Designing a minibinder for an HTH psq-type domain-containing protein

Target, an HTH psq-type domain-containing protein from Bacteroidota: MKEVFREIEGFDGYYVSNKGTVKFLRRLKSGKFSERFLTLDPDKYSVRLSRPDGSYRSVKVAILVADAFIQEPSKGRRRVRHKDGNEMNNYVTNLEWDGINREDVVEIRRMLEEGYSMGEVSRKFNINRTHVRRIKDNEVWVDVK

Starting binder, 64 residues: MANSANLKKMTTEQLEHQLKNVRNQIQLLQREQGPDGEERERKIRKFREYAQQLREELRERRAQ

Structure prediction before any mutation:
């Protein structure tokens, strides 16, 4: 897969790639360009994005990649899941918008306990049946009660 | 970050790119100057551990 960079909205000069690389491009007074690759926080899987006024935000690379390269789901939920479970792997093909949040997981589990089928839950929350089964079996979202 | 089962789910292309990326991250950290040298060294160690896991998985695939 060829690496493609797209500018990050709200942070002029910052770019993210479809492989999870984040860089900053700046025009110098000499007229040349400076390319600076950003340091990843290996605990939070985030980079620091700065504005000219000195303000900054730390943003997970997975969100930056998904925002730039993956069409959001119709409900606009903004959680990103790593398909392989490895949060260091921000290849776009390893990412998907998670169409559900913690409150949805509680409701999904409640509905399954009440006897709703996995197919009914799959349609209601717009997630595939395999994802519903993993939630039911506590294979994902294990920290949600 | 050390989970061998997760690495087995990655493609060889993804593993190779991750190894390149982690090596670049170590170089960026080594070039930094500033007050947080202990924290910087801890991050380098964490990246080196991940790089070793990536190399081991790649080696296993070549041996098959």
């Amino acid at each position: 897969m060829k690496e493609v960079f797209r500018e990050i909205e709200g942070f002029d000069g910052y770019y993210v790639s479809n492989k999870g690389t984040v860089k900053f491009l700046r025009r110098l007074k000499s007229g040349k360009f400076s390319e600076r690759f950003l340091t990843l926080d290996p605990d939070k899987y985030s980079v620091r994005l700065s504005r000219p006024d000195g303000s900054y935000r730390s943003v997970k690379v997975a969100i930056l990649v998904a925002d730039a390269f993956i069409q959001e789901p119709s409900k606009g939920r903004r959680r990103v899941r790593h398909k392989d479970g490895n949060e260091m792997n921000n290849y776009v093909t390893n990412l998907e918008w998670d169409g559900i949040n913690r409150e949805d997981v509680v409701e999904i589990r409640r509905m399954l306990e009440e006897g709703y089928s996995m197919g009914e839950v799959s349609r209601k929350f717009n997630i595939n049946r395999t994802h519903v089964r993993r939630i039911k079996d506590n294979e994902v979202w294990v920290d949600v009660k | 970050m050390a989970n061998s089962a997760n690495l087995k789910k990655m493609t060889t292309e993804q593993l190779e790119h991750q190894l390149k990326n982690v090596r670049n991250q170590i170089q960026l950290l080594q070039r930094e100057q500033g007050p947080d040298g202990e924290e910087r060294e801890r991050k380098i160690r964490k990246f080196r551990e991940y790089a070793q896991q990536l190399r081991e998985e790649l080696r296993e695939r070549r041996a098959q």

The site consists mostly of target loops, notably L38–D43 and D84–Y91, with K19 and the strand residue F37. The binder meets it mainly through helices 2 and 3. Plausible as they may look, all structures and binding effects here are computed, not measured. Residues belong to the binder unless identified as the target's, and the starting design is the first lead.

What does V22I+Q25K+L28P+E32D do? V22 grazes target M88, Q25 hydrogen-bonds to the backbone of target L38 and L40, L28 contacts target F37, and E32 hydrogen-bonds to target T39.

Prediction: Binding is much weaker, with no reliable pose. Proline may disrupt helix 2, though the other mutations could contribute.

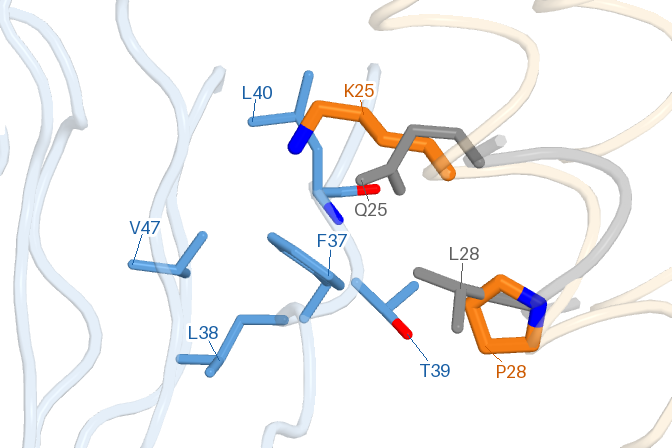
Q25K and L28P overlaid on the lead's pose near target F37–L40, with old side chains gray, new ones orange and target residues blue. Throughout, dashed lines are the polar contacts of just the one model drawn; the description keeps to bonds found in a majority of the models.

How does N6Q+Q14E+Q18F+K46M fare? N6, Q14 and Q18 hydrogen-bond to target G85, N89 and M88 respectively, and K46 forms a salt bridge with target D43.

Prediction: This mutant binds much more weakly. Q6 keeps its bond, but E14, F18 and M46 only pack, and Y50 loses its bond to target N86. Packing seems a poor substitute for these polar links.

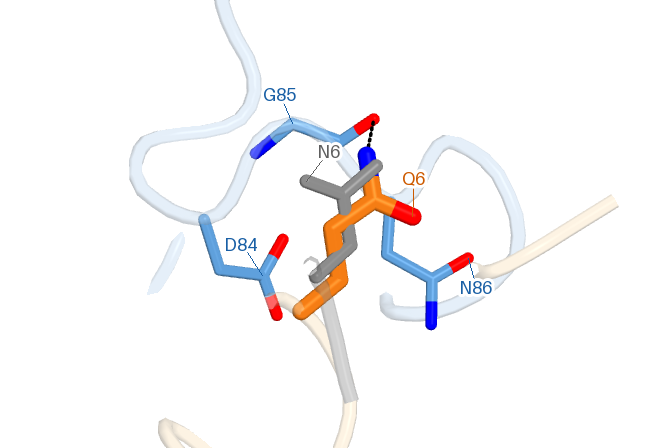
N6Q beside target D84, G85 and N86.

What about Q14M+H17R? Q14 bonds to target N89, and H17 lies against target K19 and Y91.

Prediction: Binding is far weaker. M14 packs without the hydrogen bond, R17 retains only target Y91, and E13 loses its salt bridge to target K19. Arginine's charge may be unwelcome near that lysine.

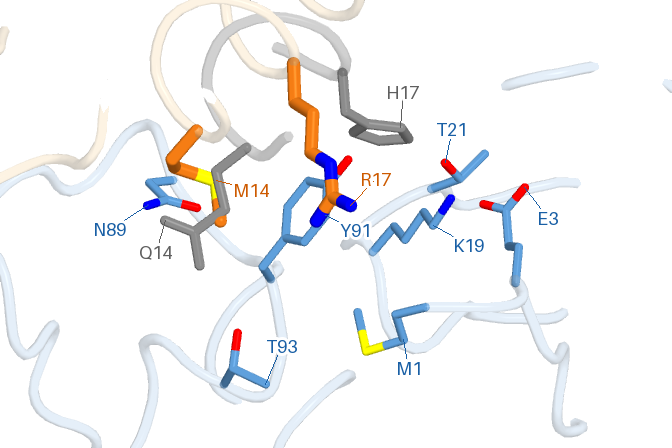
H17R and Q14M near target K19, N89 and Y91.

What follows from Q14S+K43T? Besides its bond, Q14 rests on target Y91, while K43 rests on target P42.

Prediction: Binding weakens greatly, and no dependable pose emerges. Both replacements may be too short to reach their partners.

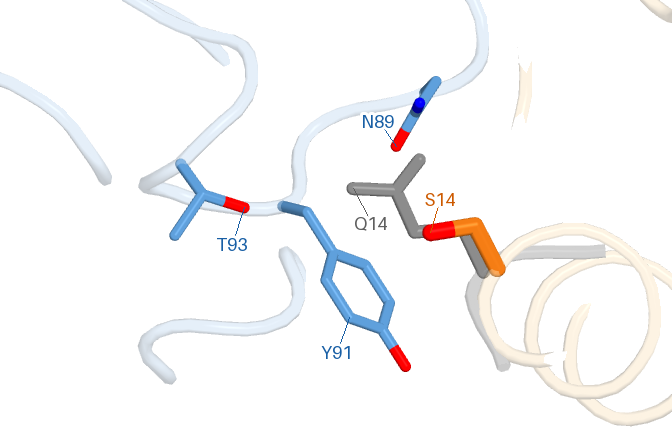
Q14S overlaid near target N89, Y91 and T93.

How does N24M+K43H compare? N24 has no lasting target contact, and K43 touches target P42.

Prediction: Binding is stronger, and this mutant becomes the current lead. M24 packs against target F37, while H43 keeps the proline contact and hydrogen-bonds to target D43. Covering an aromatic ring and pairing with a carboxylate could both help.

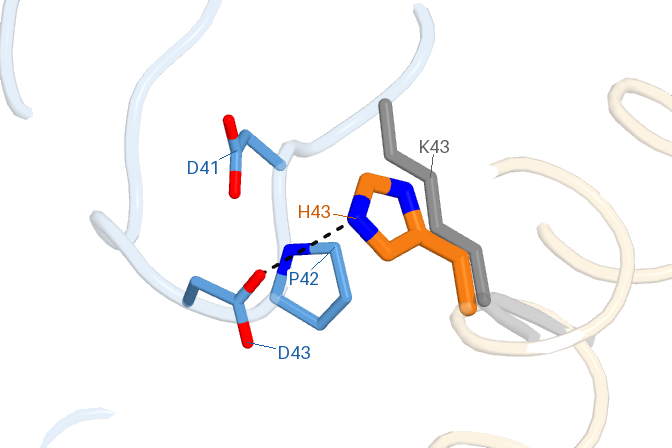
K43H beside target D41, P42 and D43.

What does Q18T+R42Q do to the current lead? Q18 bonds to the backbone of target M88, and R42 pairs with target D43.

Prediction: Binding is essentially unchanged, so the lead stays. Both interactions vanish, suggesting that neither is essential, although E39 also leaves the like-charged target D43, which may compensate.

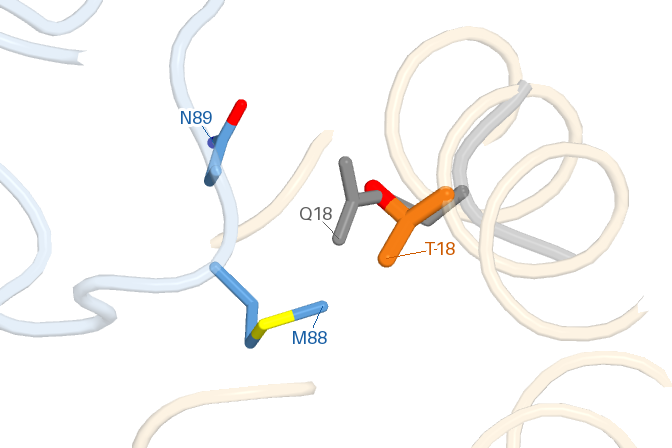
Q18T near target M88 and N89.

What happens with M10K+E13N+R42D+Y50R? M10 contacts target N89, E13 and R42 form salt bridges with target K19 and D43, and Y50 bonds to target N86.

Prediction: Binding is much weaker and the binder shifts. Both bridges disappear, K10 only brushes target G85, and R50 bonds to the backbone of target P42 instead. Losing several anchors together probably explains the move.

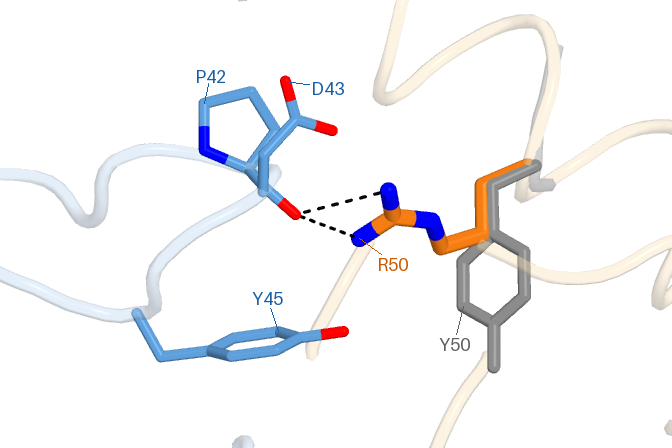
Y50R near target P42, D43 and Y45, with the old binder overlaid on the new pose.

What is the effect of L7N+Q25F+L28F+E32L? L7 skims target N86, while Q25, L28 and E32 engage target F37–L40.

Prediction: Far weaker binding results, without a trustworthy pose. F25 and L32 cannot supply side-chain hydrogen bonds, and the two rings may crowd the surface.

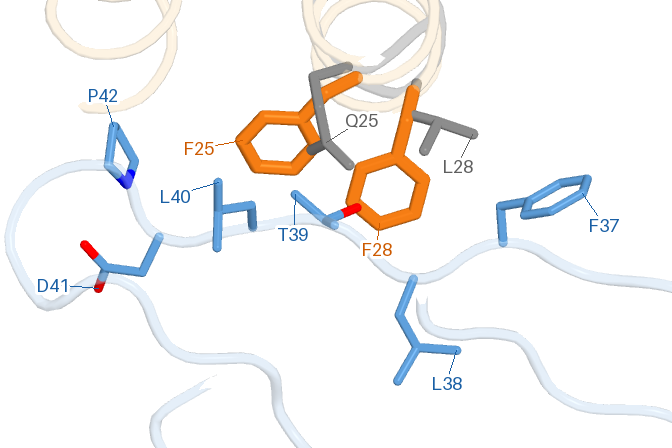
Q25F and L28F overlaid on the lead's pose along target F37–P42.

How about L7F+M10I+Q14E+R42V? L7 skims target N86, M10 and Q14 meet target N89, and R42 pairs with target D43.

Prediction: Binding drops sharply. I10 hardly reaches target N89, E14 loses the bond to it, and V42 has no partner. N6 and K9 also release target G85 and D84, so a loosened hold on this loop is a likely cause.

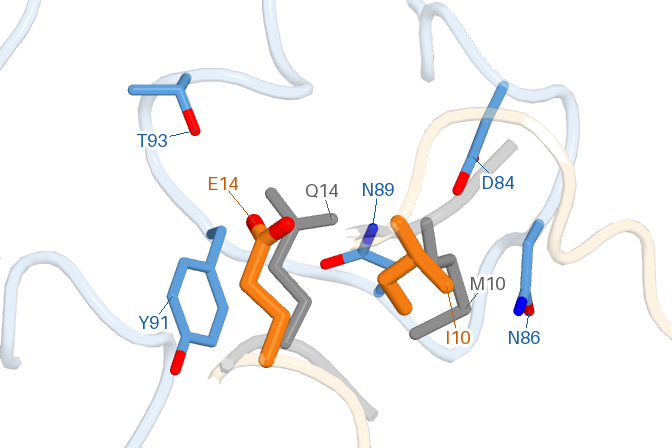
Q14E and M10I near target D84, N89 and Y91.

What does A2P+Q18N+Q25N+E32Q bring? A2 touches target N86, Q18 bonds to target M88, Q25 to target L38 and L40, and E32 to target T39.

Prediction: Stronger binding makes this the current lead. N18 bonds to target N89, N25 keeps the backbone bond to target L40, P2 still touches target N86, and Q32 barely reaches target T39. N6 switches from target G85 to D84. Shorter amides may seat helix 2 better, but the contacts do not clearly explain the gain.

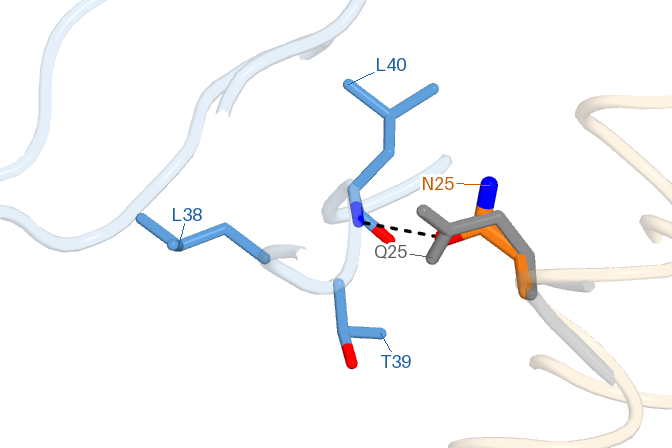
Q25N beside target L38, T39 and L40.

How does Q14W+E39N perform? Q14 now bonds to target N89 and T93, and E39 sits near the like-charged target D43.

Prediction: Binding is weaker. W14 packs broadly and keeps the bond to target N89, but not T93, while N6 and K9 lose target D84. The bulky ring may cost more than removing the repulsion gains.

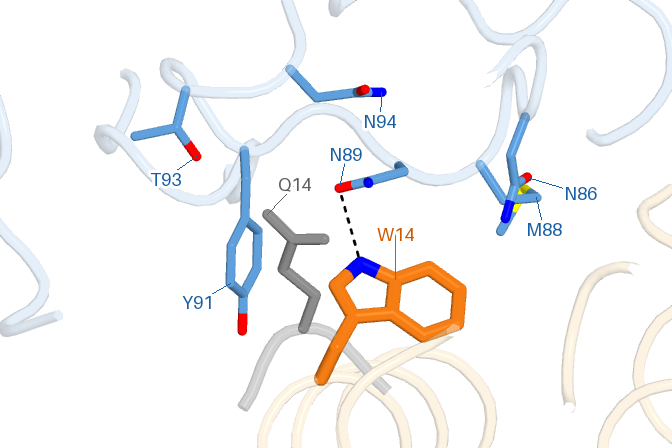
Q14W among target M88, N89, Y91 and T93.

What of Q14H+N18Q? Both existing side chains hydrogen-bond to target N89.

Prediction: The mutant binds far more weakly. H14 keeps that bond but loses target T93, Q18 makes only glancing contact, and E13 loses its bonds to target M1 and Y91. This polar network appears sensitive to side-chain shape.

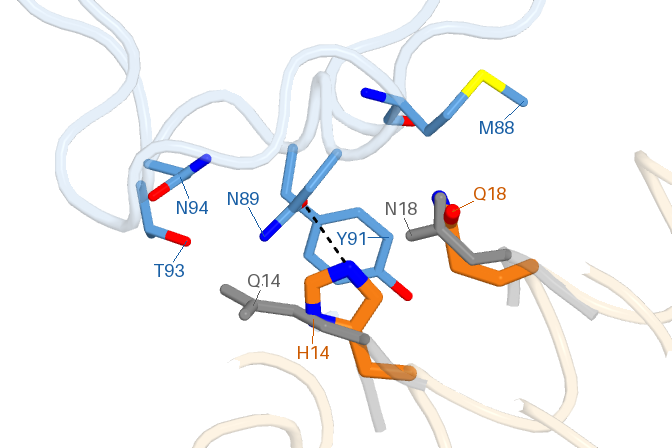
Q14H and N18Q near target M88, N89, Y91 and T93.

What comes of N6D+M10E+K46M+Y50D? N6 bonds to target D84, M10 touches target N89, K46 holds target P42 and D43, and Y50 meets target N86 and M88.

Prediction: Binding is much weaker. E10 gains a bond to target N86 but brings negative charge near target D84, M46 loses the salt bridge, and D50 scarcely touches target M88. Added acidity probably suits these aspartate-bearing loops poorly.

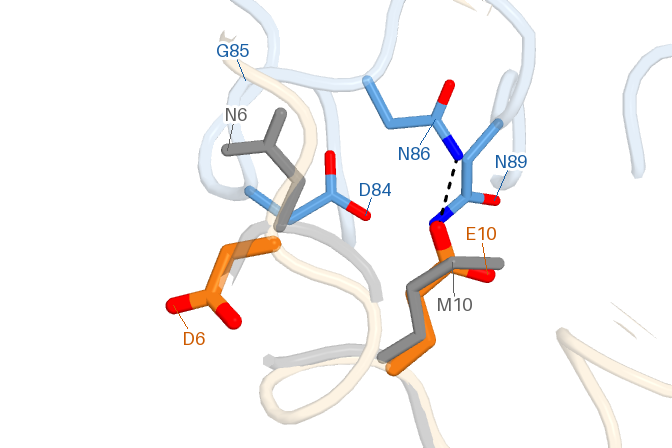
M10E and N6D near target D84, G85, N86 and N89.

Where does N6F+L28A+E39F+R42K land? N6 bonds to target D84, L28 contacts target F37, and E39 and R42 lie near target D43.

Prediction: Binding weakens. K42 preserves the salt bridge and F39 has no steady contact, while F6 merely rests on target G85 and A28 leaves target F37. The lost bond and lost packing are plausible causes.

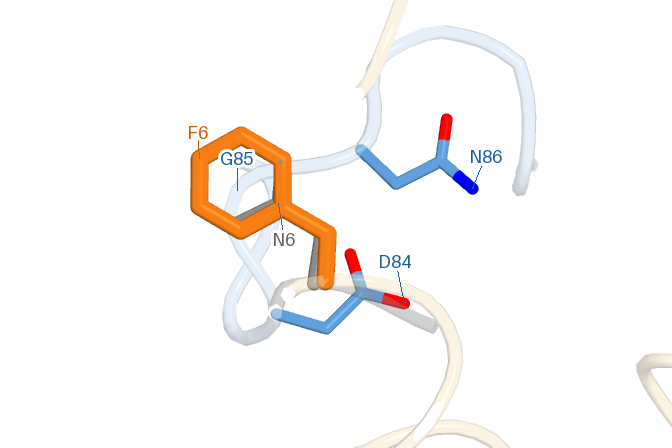
N6F beside target D84, G85 and N86.

What does M10Y+E13Y+Q14W+H43A do? M10, E13 and Q14 engage the target around K19, N89 and Y91, and H43 bonds to target D43.

Prediction: Binding is far weaker, with no credible pose. Three large rings may overfill a polar patch, and alanine cannot replace histidine's bond.

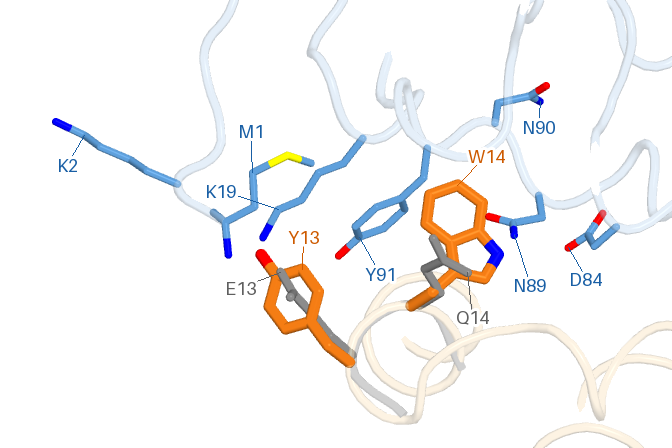
Q14W and E13Y overlaid on the lead's pose near target K19, N89 and Y91.

How does E13K+Q14R+R42E+F47A turn out? E13 and R42 pair with target K19 and D43, Q14 bonds to target N89 and T93, and F47 covers target L40, P42 and M88.

Prediction: No pose is convincing, and binding is much weaker. The charge reversals probably turn attraction into repulsion, while alanine would leave a hydrophobic patch uncovered.

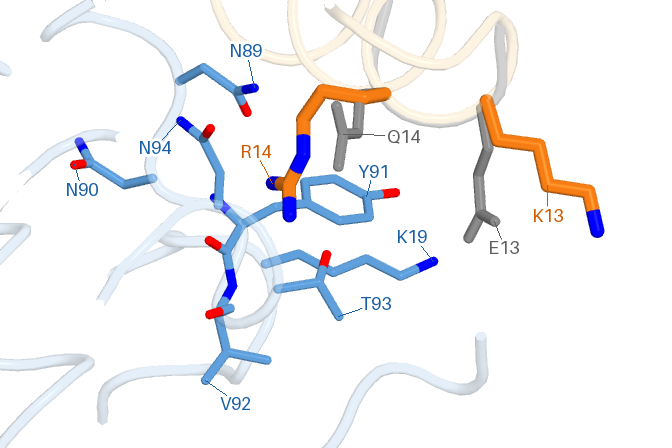
Q14R and E13K overlaid on the lead's pose near target K19, N89, Y91 and T93.

What about Q14W+H43E? Q14 bonds to target N89 and T93, and H43 to target D43.

Prediction: Binding falls steeply, leaving the pose uncertain. Tryptophan at 14 allowed a pose alongside E39N, so repulsion between E43 and target D43 is a reasonable suspect.

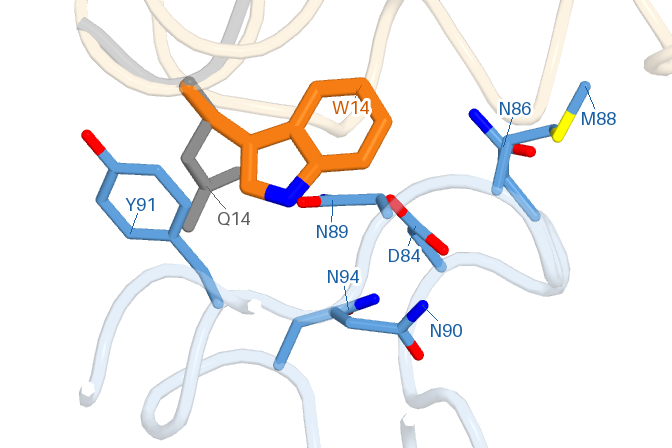
Q14W overlaid on the lead's pose near target M88, N89 and Y91.

What is the result of M24V+Y50W? M24 contacts target F37, and Y50 bonds to target N86 while resting on target M88.

Prediction: Binding is weaker. V24 loses its contact, and W50 keeps the packing but not the bond. Methionine's reach and tyrosine's hydroxyl may both matter.

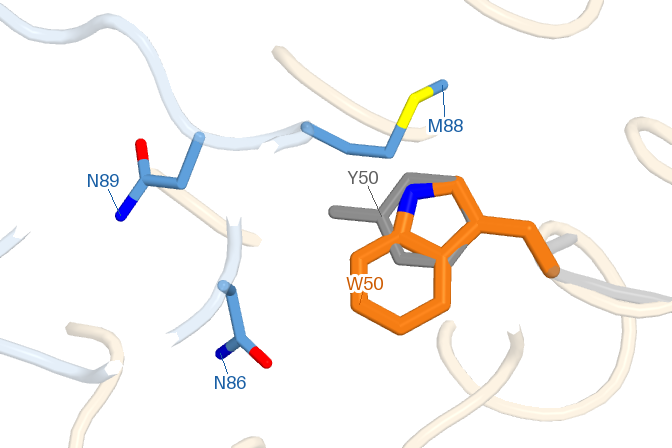
Y50W near target N86, M88 and N89.

The best design carries N24M+K43H and A2P+Q18N+Q25N+E32Q, and its predicted binding is much stronger than the starting binder's, with a confidently modelled interface.

Final sequence: MPNSANLKKMTTEQLEHNLKNVRMNIQLLQRQQGPDGEERERHIRKFREYAQQLREELRERRAQ

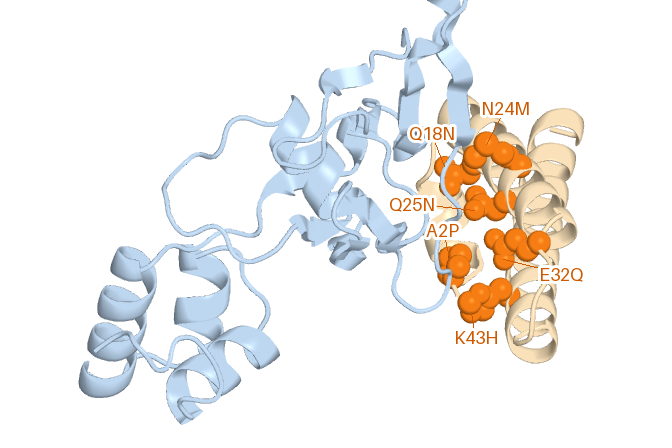
The final complex, with the target pale blue, the binder pale orange and side chains that differ from the start as orange spheres.

Because mutations always came in groups, each position's role is inferred. The predictions favor an acid at 13 for target K19, glutamine at 14 for target N89 and T93, and short amides at 18 and 25 for target N89 and the L40 backbone. They favor hydrophobic reach at 24 and 28 over target F37, phenylalanine at 47 across target L40, P42 and M88, and tyrosine at 50 for target N86. Near target D43, histidine at 43 and lysine at 46 are preferred, while the salt bridge from 42 seems dispensable. They argue against new acids near target D43 or D84, positive charge near target K19, bulky rings in place of hydrogen-bonding side chains, and proline within helix 2.